# Nanobody substitutions against a sigma-70 region 4 protein

The starting design is a 118-residue nanobody (VHH) that takes up no reliable predicted position on its target, an RNA polymerase sigma-70 region 4 domain-containing protein from Bacillaceae. All structures and effects on binding here come from computational prediction, not measurement.

Target sequence: MGAISEKERRLESKYPALDNPAGVRMLLGDYHALKERQYAGDYDAVVILVDLATAIERAGLTDRQREALRLVFEDDLSQVDTADMLGVSKQTVNRLVSVGLAKVARVFESWARQGEGYSLDVNETEGERQNDEIH

Starting design: EVQLVESGGGLVQPGGSLTLSCAASGFTFSIAYMAWYRQAPGKKRELVAGVVTIGFPDYMDSVKGRFTISRDNAKNSVYLQMNSLRAEDTAVYYCAAVDEYDDDEEYWGQGTLVTVSS

Structure prediction before any mutation:
């Protein structure tokens, strides 16, 4: 309970708009700064990075969406360079990133909705999978 | 069968406005990323605007502040409001749909011509 409350406070105080793609883009855009803080022993950055990794794991990303987010934000590639790496158009990269950011934001929104806690939102997960017979 | 039918194109003077519509059928609209692309003669097709299922639009730089993409999931439709039109906006505009959970499946409309001329 306390550890979950600490994650909530730390994440929400530093990144208050994670319920939308723009806020998630800001968090992911800070990825390298957070990694530098982690290497410097800043435990707050470690907690933020763990929460981000968990949200990405829970987002239901396709393999290409996950890879596009990694290349753009972790590897800091331009959309053109990412497109070359993935063998797709830059328009496809833009779509993969936009959809990926929205899916991660949905996870953060579900966590906030469950009483401001670091708790999985079962309804959000079920909503994402309501058409799983398609795949 | 998936169908995307664009409408609303036409001839308009610089500074004018048009609203493009795209009526979709044959797939689950509520799980599809929707987008507008355009292609001018002799140029490659380019993304103009896209919107994910939860309604967060994105735009190419040259149309930000002038164009607005919106979607109506109840009507299976996506719209592009184009204001302050310029000659360089002249193109065939295409509606596109991509399943957010199977990003290899993309569908295209036939296009609607927008001509911005004096």
């Amino acid at each position: 309970m306390g550890a979950i409350s600490e994650k909530e406070r730390r994440l929400e105080s530093k990144y208050p708009a994670l319920d939308n793609p723009a806020g998630v883009r800001m968090l992911l855009g800070d990825y390298h700064a957070l990694k530098e803080r982690q290497y410097a022993g800043d435990y707050d950055a470690v907690v933020i990075l763990v929460d981000l990794a968990t949200a990405i794991e829970r987002a239901g990303l396709t393999d290409r969406q996950r890879e596009a987010l990694r290349l753009v934000f972790e590897d800091d590639l331009s959309q053109v360079d990412t497109a070359d790496m993935l063998g797709v158009s830059k328009q496809t990269v833009n779509r993969l990133v936009s959809v990926g950011l929205a899916k991660v934001a949905r996870v953060f929104e579900s966590w906030a909705r469950q009483g401001e806690g670091y708790s999985l939102d079962v309804n959000e997960t079920e909503g994402e999978r309501q058409n799983d017979e398609i795949h | 069968e998936v169908q995307l039918v664009e409408s609303g194109g036409g001839l308009v003077q610089p500074g004018g406005s048009l609203t493009l519509s795209c009526a979709a059928s044959g797939f689950t609209f509520s799980i599809a990323y929707m987008a507008w692309y355009r292609q001018a003669p002799g140029k490659k097709r380019e993304l103009v605007a896209g919107v994910v299922t939860i309604g967060f639009p994105d735009y190419m730089d040259s149309v930000k502040g002038r164009f607005t993409i919106s979607r109506d999931n109840a009507k299976n439709s996506v719209y592009l409001q184009m204001n302050s039109l310029r000659a360089e906006d002249t193109a065939v505009y295409y509606c596109a749909a991509v399943d957010e959970y199977d990003d290899d499946e993309e569908y295209w409309g036939q296009g609607t011509l927008v001509t911005v001329s004096s």

Residues are numbered sequentially along each chain, not by an antibody scheme. Each candidate is built from and compared with the incumbent, the best design so far.

## Candidate 1: I54S

If the binder undergoes I54S, its complex with the target is predicted to form far more readily. A well-defined pose appears, with S54 in CDR2 just grazing target A102. Since serine contributes so little contact, the benefit probably comes from removing a bulky, branched side chain. This candidate becomes the incumbent.

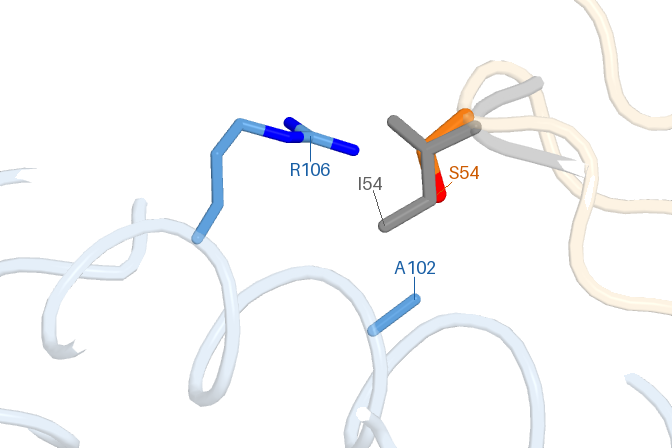
I54S beside target A102 and R106, with the old side chain gray, the new one orange and target residues blue. Only one of the repeated predictions is pictured each time, with dashes for its possible hydrogen bonds; the description keeps to bonds found in a majority of the models.

## Candidate 2: Y33P

For the Y33P variant, predicted affinity falls steeply relative to the incumbent. The CDR1 tyrosine rests against target R95 and V99, whereas the variant has no dependable pose. Proline removes the aromatic surface and constrains the backbone, and either could be responsible.

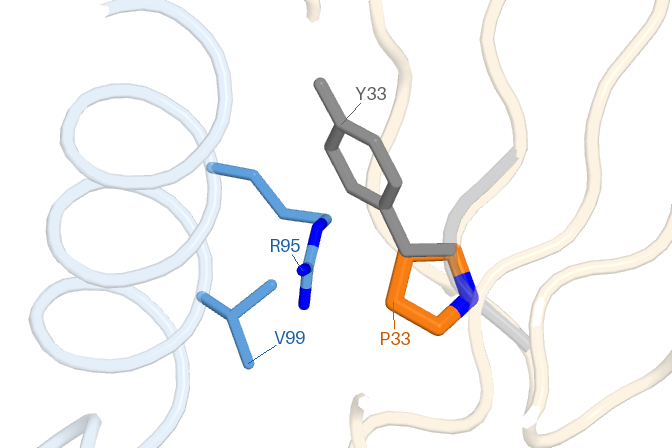
Y33P laid onto the incumbent's pose, with target R95 and V99.

## Candidate 3: V98E

The V98E variant is dropped, with much weaker modelled binding. Binder V98 in CDR3 packs against target R95. Glutamate might seem a natural partner for arginine, yet the pose becomes uncertain, suggesting that compact nonpolar packing matters more here than opposite charge.

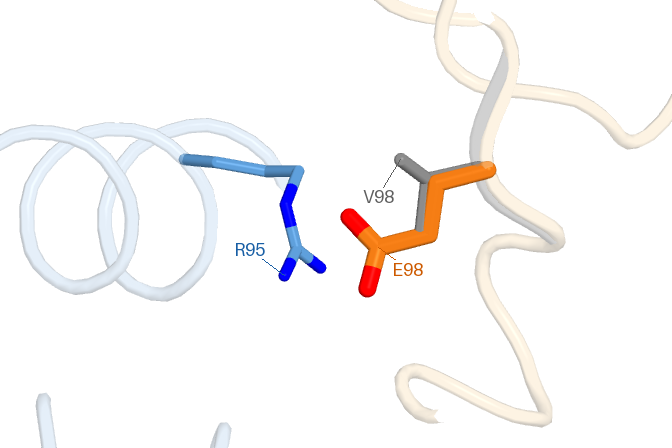
V98E laid onto the incumbent's pose, with target R95.

## Candidate 4: F56I and D103Y

With F56I and D103Y, the complex is expected to form far less readily. In the incumbent, F56 in CDR2 lies against target loop residues N20 and P21. D103 in CDR3 hydrogen-bonds to target T62 and Q65, and holds target R64 through a backbone hydrogen bond. It also forms salt bridges with target R64 and R95. The variant cannot be placed reliably. Losing the carboxylate is a plausible cause, though the two substitutions are not separated.

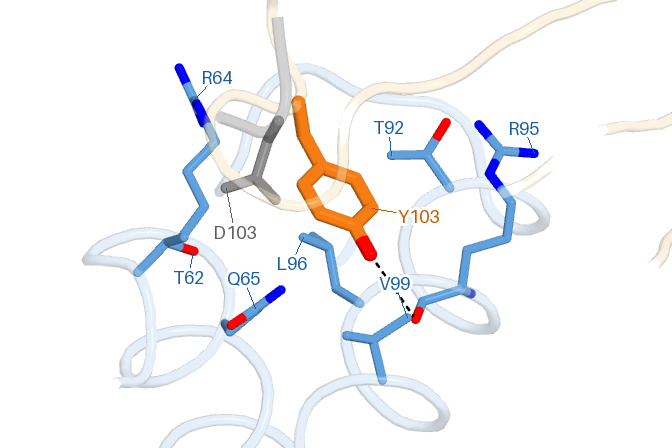
D103Y among target residues including T62, R64, Q65 and R95.

## Candidate 5: E100W

For E100W, computed affinity falls far below the incumbent's. E100 in CDR3 makes backbone hydrogen bonds with target Q65 and K103, lies against V99 and forms a salt bridge with R106. No clear pose survives with tryptophan, which lacks the charge and may be too large for this spot.

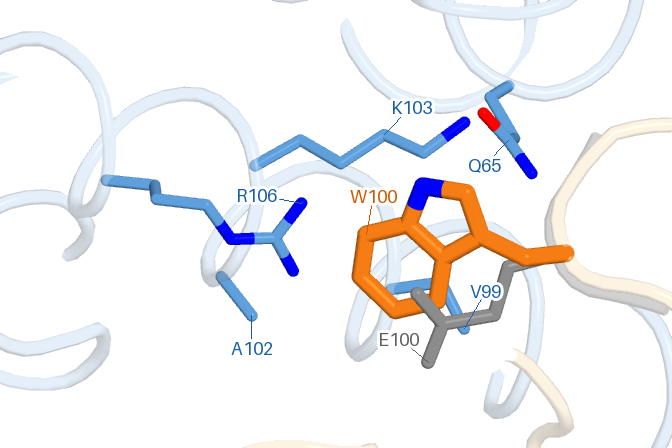
E100W laid onto the incumbent's pose, with target Q65, V99, A102, K103 and R106.

## Candidate 6: F56M and D102Y

The F56M and D102Y variant is set aside, predicted to bind much worse. Flexible methionine replaces the ring against target N20 and P21, while tyrosine replaces a CDR3 aspartate that only brushes target T62. The pose is no longer well defined. Poorer packing, lost negative charge or added bulk could each contribute.

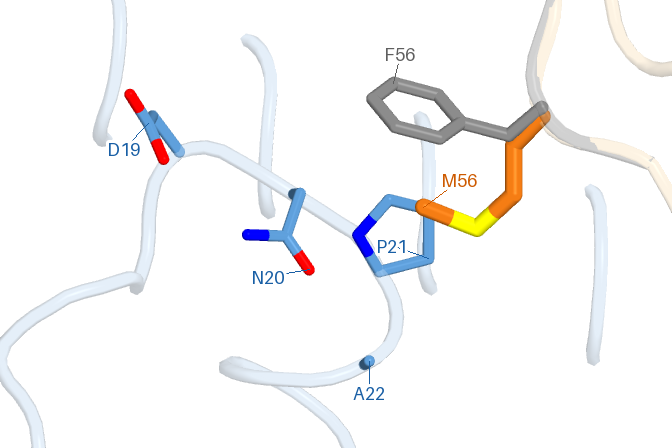
F56M laid onto the incumbent's pose, with target D19, N20, P21 and A22.

## Candidate 7: V98K

If the binder takes V98K, the modelled complex forms far less readily. Lysine still packs against target R95, but brings a positive charge close to it. Binder D103 also loses its salt bridge to that arginine and its hydrogen bond to target Q65. With both charges faring poorly, binder position 98 appears to prefer a small nonpolar residue.

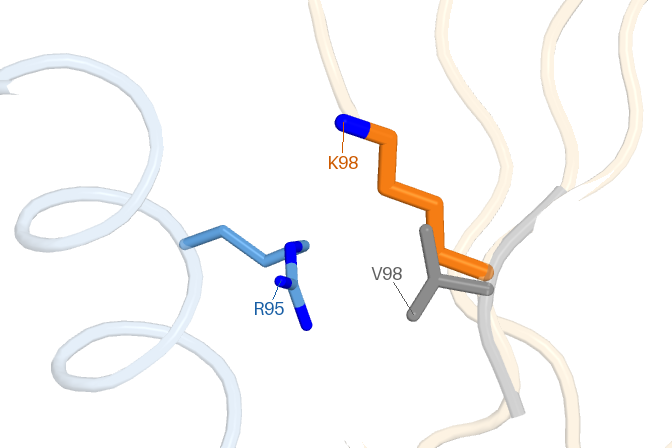
V98K beside target R95.

## Candidate 8: Y33D and D103T

For Y33D with D103T, expected affinity drops sharply. The binder gives up both the ring against target R95 and V99 and the carboxylate that pairs with target R64 and R95, and no trustworthy pose remains. Either loss might be enough.

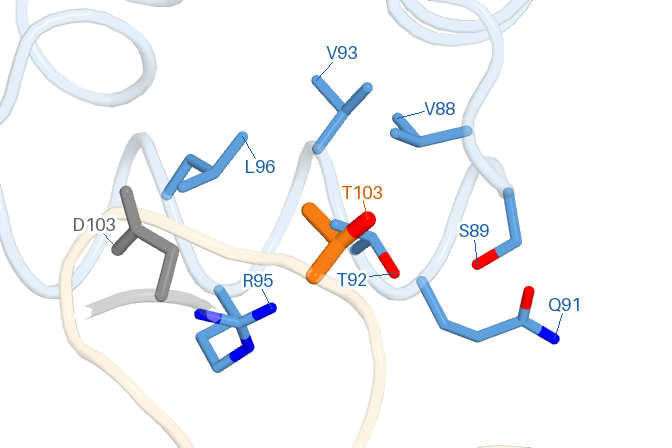
D103T laid onto the incumbent's pose, with target residues including Q91, T92, R95 and L96.

## Candidate 9: Y33W and D58N

The Y33W and D58N variant is a keeper, predicted to bind better. W33 covers target R95 and V99 as tyrosine did. In CDR2, N58 retains the hydrogen bond to target N94 but not the one to S98. The salt bridge with target R95 passes from binder D103 to binder E106, and binder V52 loses contact with target S98. The broader ring may pack better, but neither substitution can be credited alone. Both enter the incumbent.

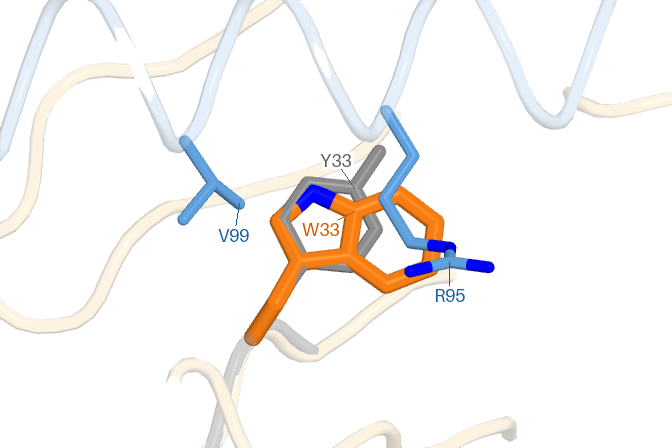
Y33W with the two binders overlaid, beside target R95 and V99.

## Candidate 10: T53D and S54L

With T53D and S54L in CDR2, the complex is predicted to form much less readily. Locally the changes look attractive: D53 turns a hydrogen bond with target R106 into a salt bridge, and L54 meets target P21 and A102. Binder A32 and V52 gain packing too.

In CDR3, however, E100 loses its backbone hydrogen bond to target Q65 and its contact with V99, while binder Y101 stops packing against target K103. A closer fit at CDR2 may come at the expense of CDR3.

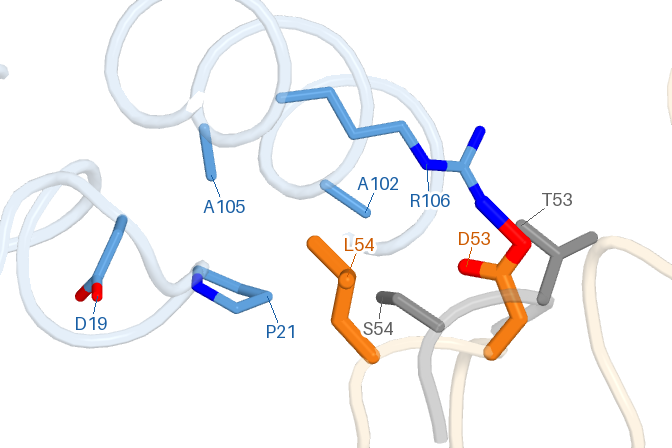
T53D and S54L with target D19, P21, A102, A105 and R106.

## Candidate 11: Y101S

For Y101S, modelled affinity falls far below the incumbent's. The CDR3 tyrosine lies against target K103, whereas serine only skims K103 and T62. New packing of binder F56 on target A22 and binder D103 on target R64 apparently cannot replace a ring resting along the lysine.

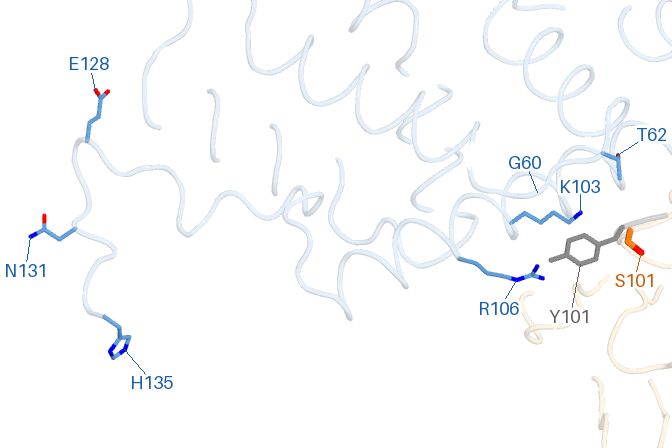
Y101S with target residues including G60, T62, K103 and R106.

## Candidate 12: V52I

The V52I variant is discarded, with far weaker computed binding. V52 in CDR2 sits against target V99 and A102, and adding a single methylene leaves the pose unresolved. The fit against this helix probably has little spare room.

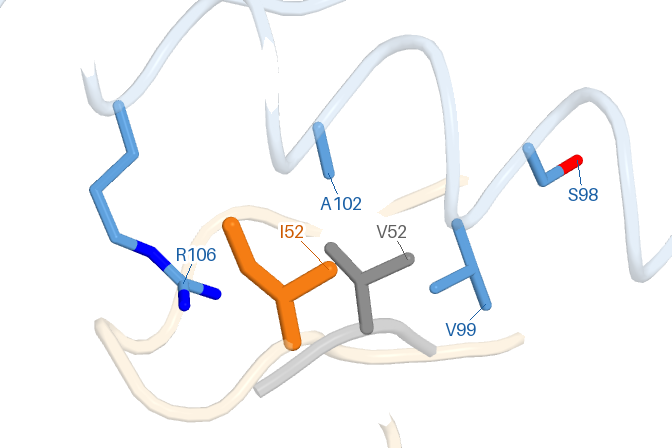
V52I with target S98, V99, A102 and R106.

## Candidate 13: E100D

If the binder undergoes E100D, the complex is expected to form far less readily. Glutamate engages target Q65, V99, K103 and R106, while aspartate yields no reliable placement. The charge is unchanged, so side-chain reach seems to matter.

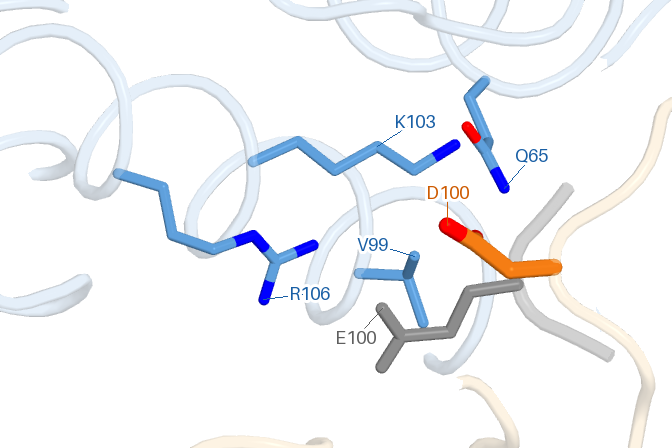
E100D laid onto the incumbent's pose, with target Q65, V99, K103 and R106.

## Candidate 14: T53S

For T53S, predicted affinity rises relative to the incumbent, and the substitution is carried forward. This CDR2 position trades its hydrogen bond to target R106 for a glancing contact, and binder E100 loses its salt bridge to the same arginine. Binder V52 regains packing against target S98. Removing a methyl group may let the loop settle, but the contacts do not clearly explain the gain.

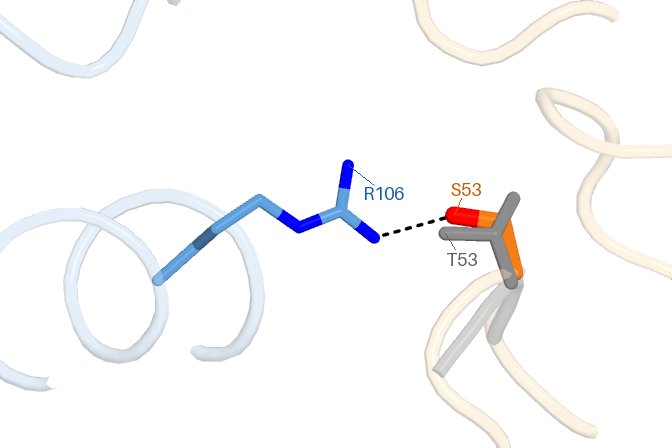
T53S with the two binders overlaid, beside target R106.

## Candidate 15: E100V

The E100V variant is dropped, predicted to bind far worse. Even without its salt bridge, E100 in CDR3 keeps backbone hydrogen bonds with target Q65 and K103 and packing against V99. Valine gives no settled pose, probably because it has neither the length nor the polar tip.

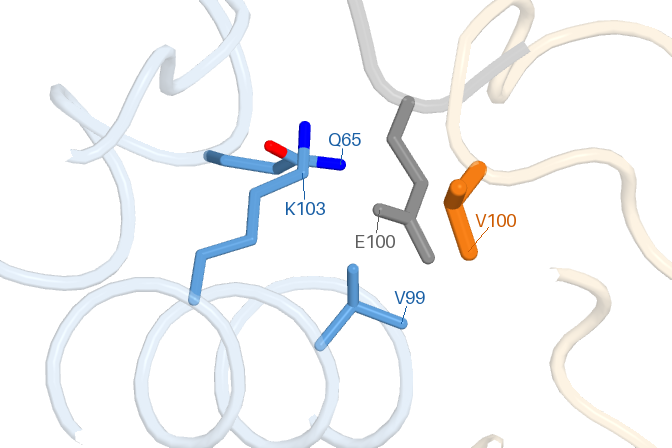
E100V with target Q65, V99 and K103.

## The resulting design

The best design overall is candidate 14, carrying Y33W, T53S, I54S and D58N. It has a confidently modelled interface and is predicted to bind far better than the start.

Final sequence: EVQLVESGGGLVQPGGSLTLSCAASGFTFSIAWMAWYRQAPGKKRELVAGVVSSGFPNYMDSVKGRFTISRDNAKNSVYLQMNSLRAEDTAVYYCAAVDEYDDDEEYWGQGTLVTVSS

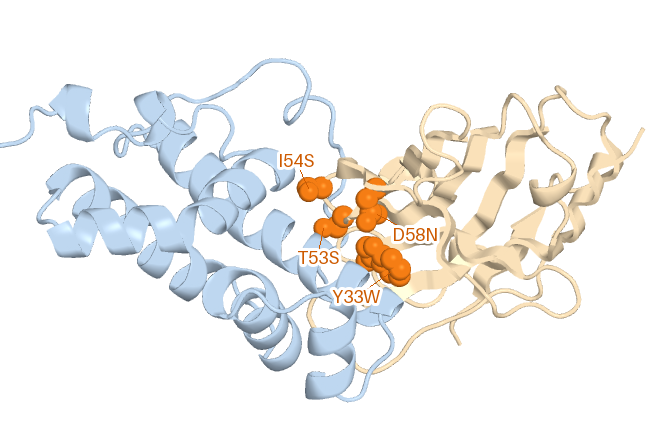
The whole final complex, with the target pale blue, the binder pale orange and side chains that differ from the start as orange spheres.

## What this target wants from a binder

The predictions favor an acidic CDR3 facing a basic, largely helical surface. Binder D103 hydrogen-bonds to target T62 and Q65 and joins binder D104 in pairing with target R64, while binder E106 pairs with target R95. At binder position 100, glutamate is strongly preferred to aspartate, valine or tryptophan.

They also favor aromatic packing, with binder W33 on target R95 and V99, binder Y101 on target K103, and binder F56 on target N20 and P21. The evidence for F56 and D103 is less direct, since each changes only alongside another residue. Compact valines suit binder positions 52 and 98, and small serines suit 53 and 54. Binder N58 adds a hydrogen bond to target N94, and framework L47 rests against target Q91.

The changes to avoid in the binder, by these predictions, are charge at 98, extra bulk at 52 through 54, loss of the rings at 33 and 101, and new local contacts that cost CDR3 its hold on the target.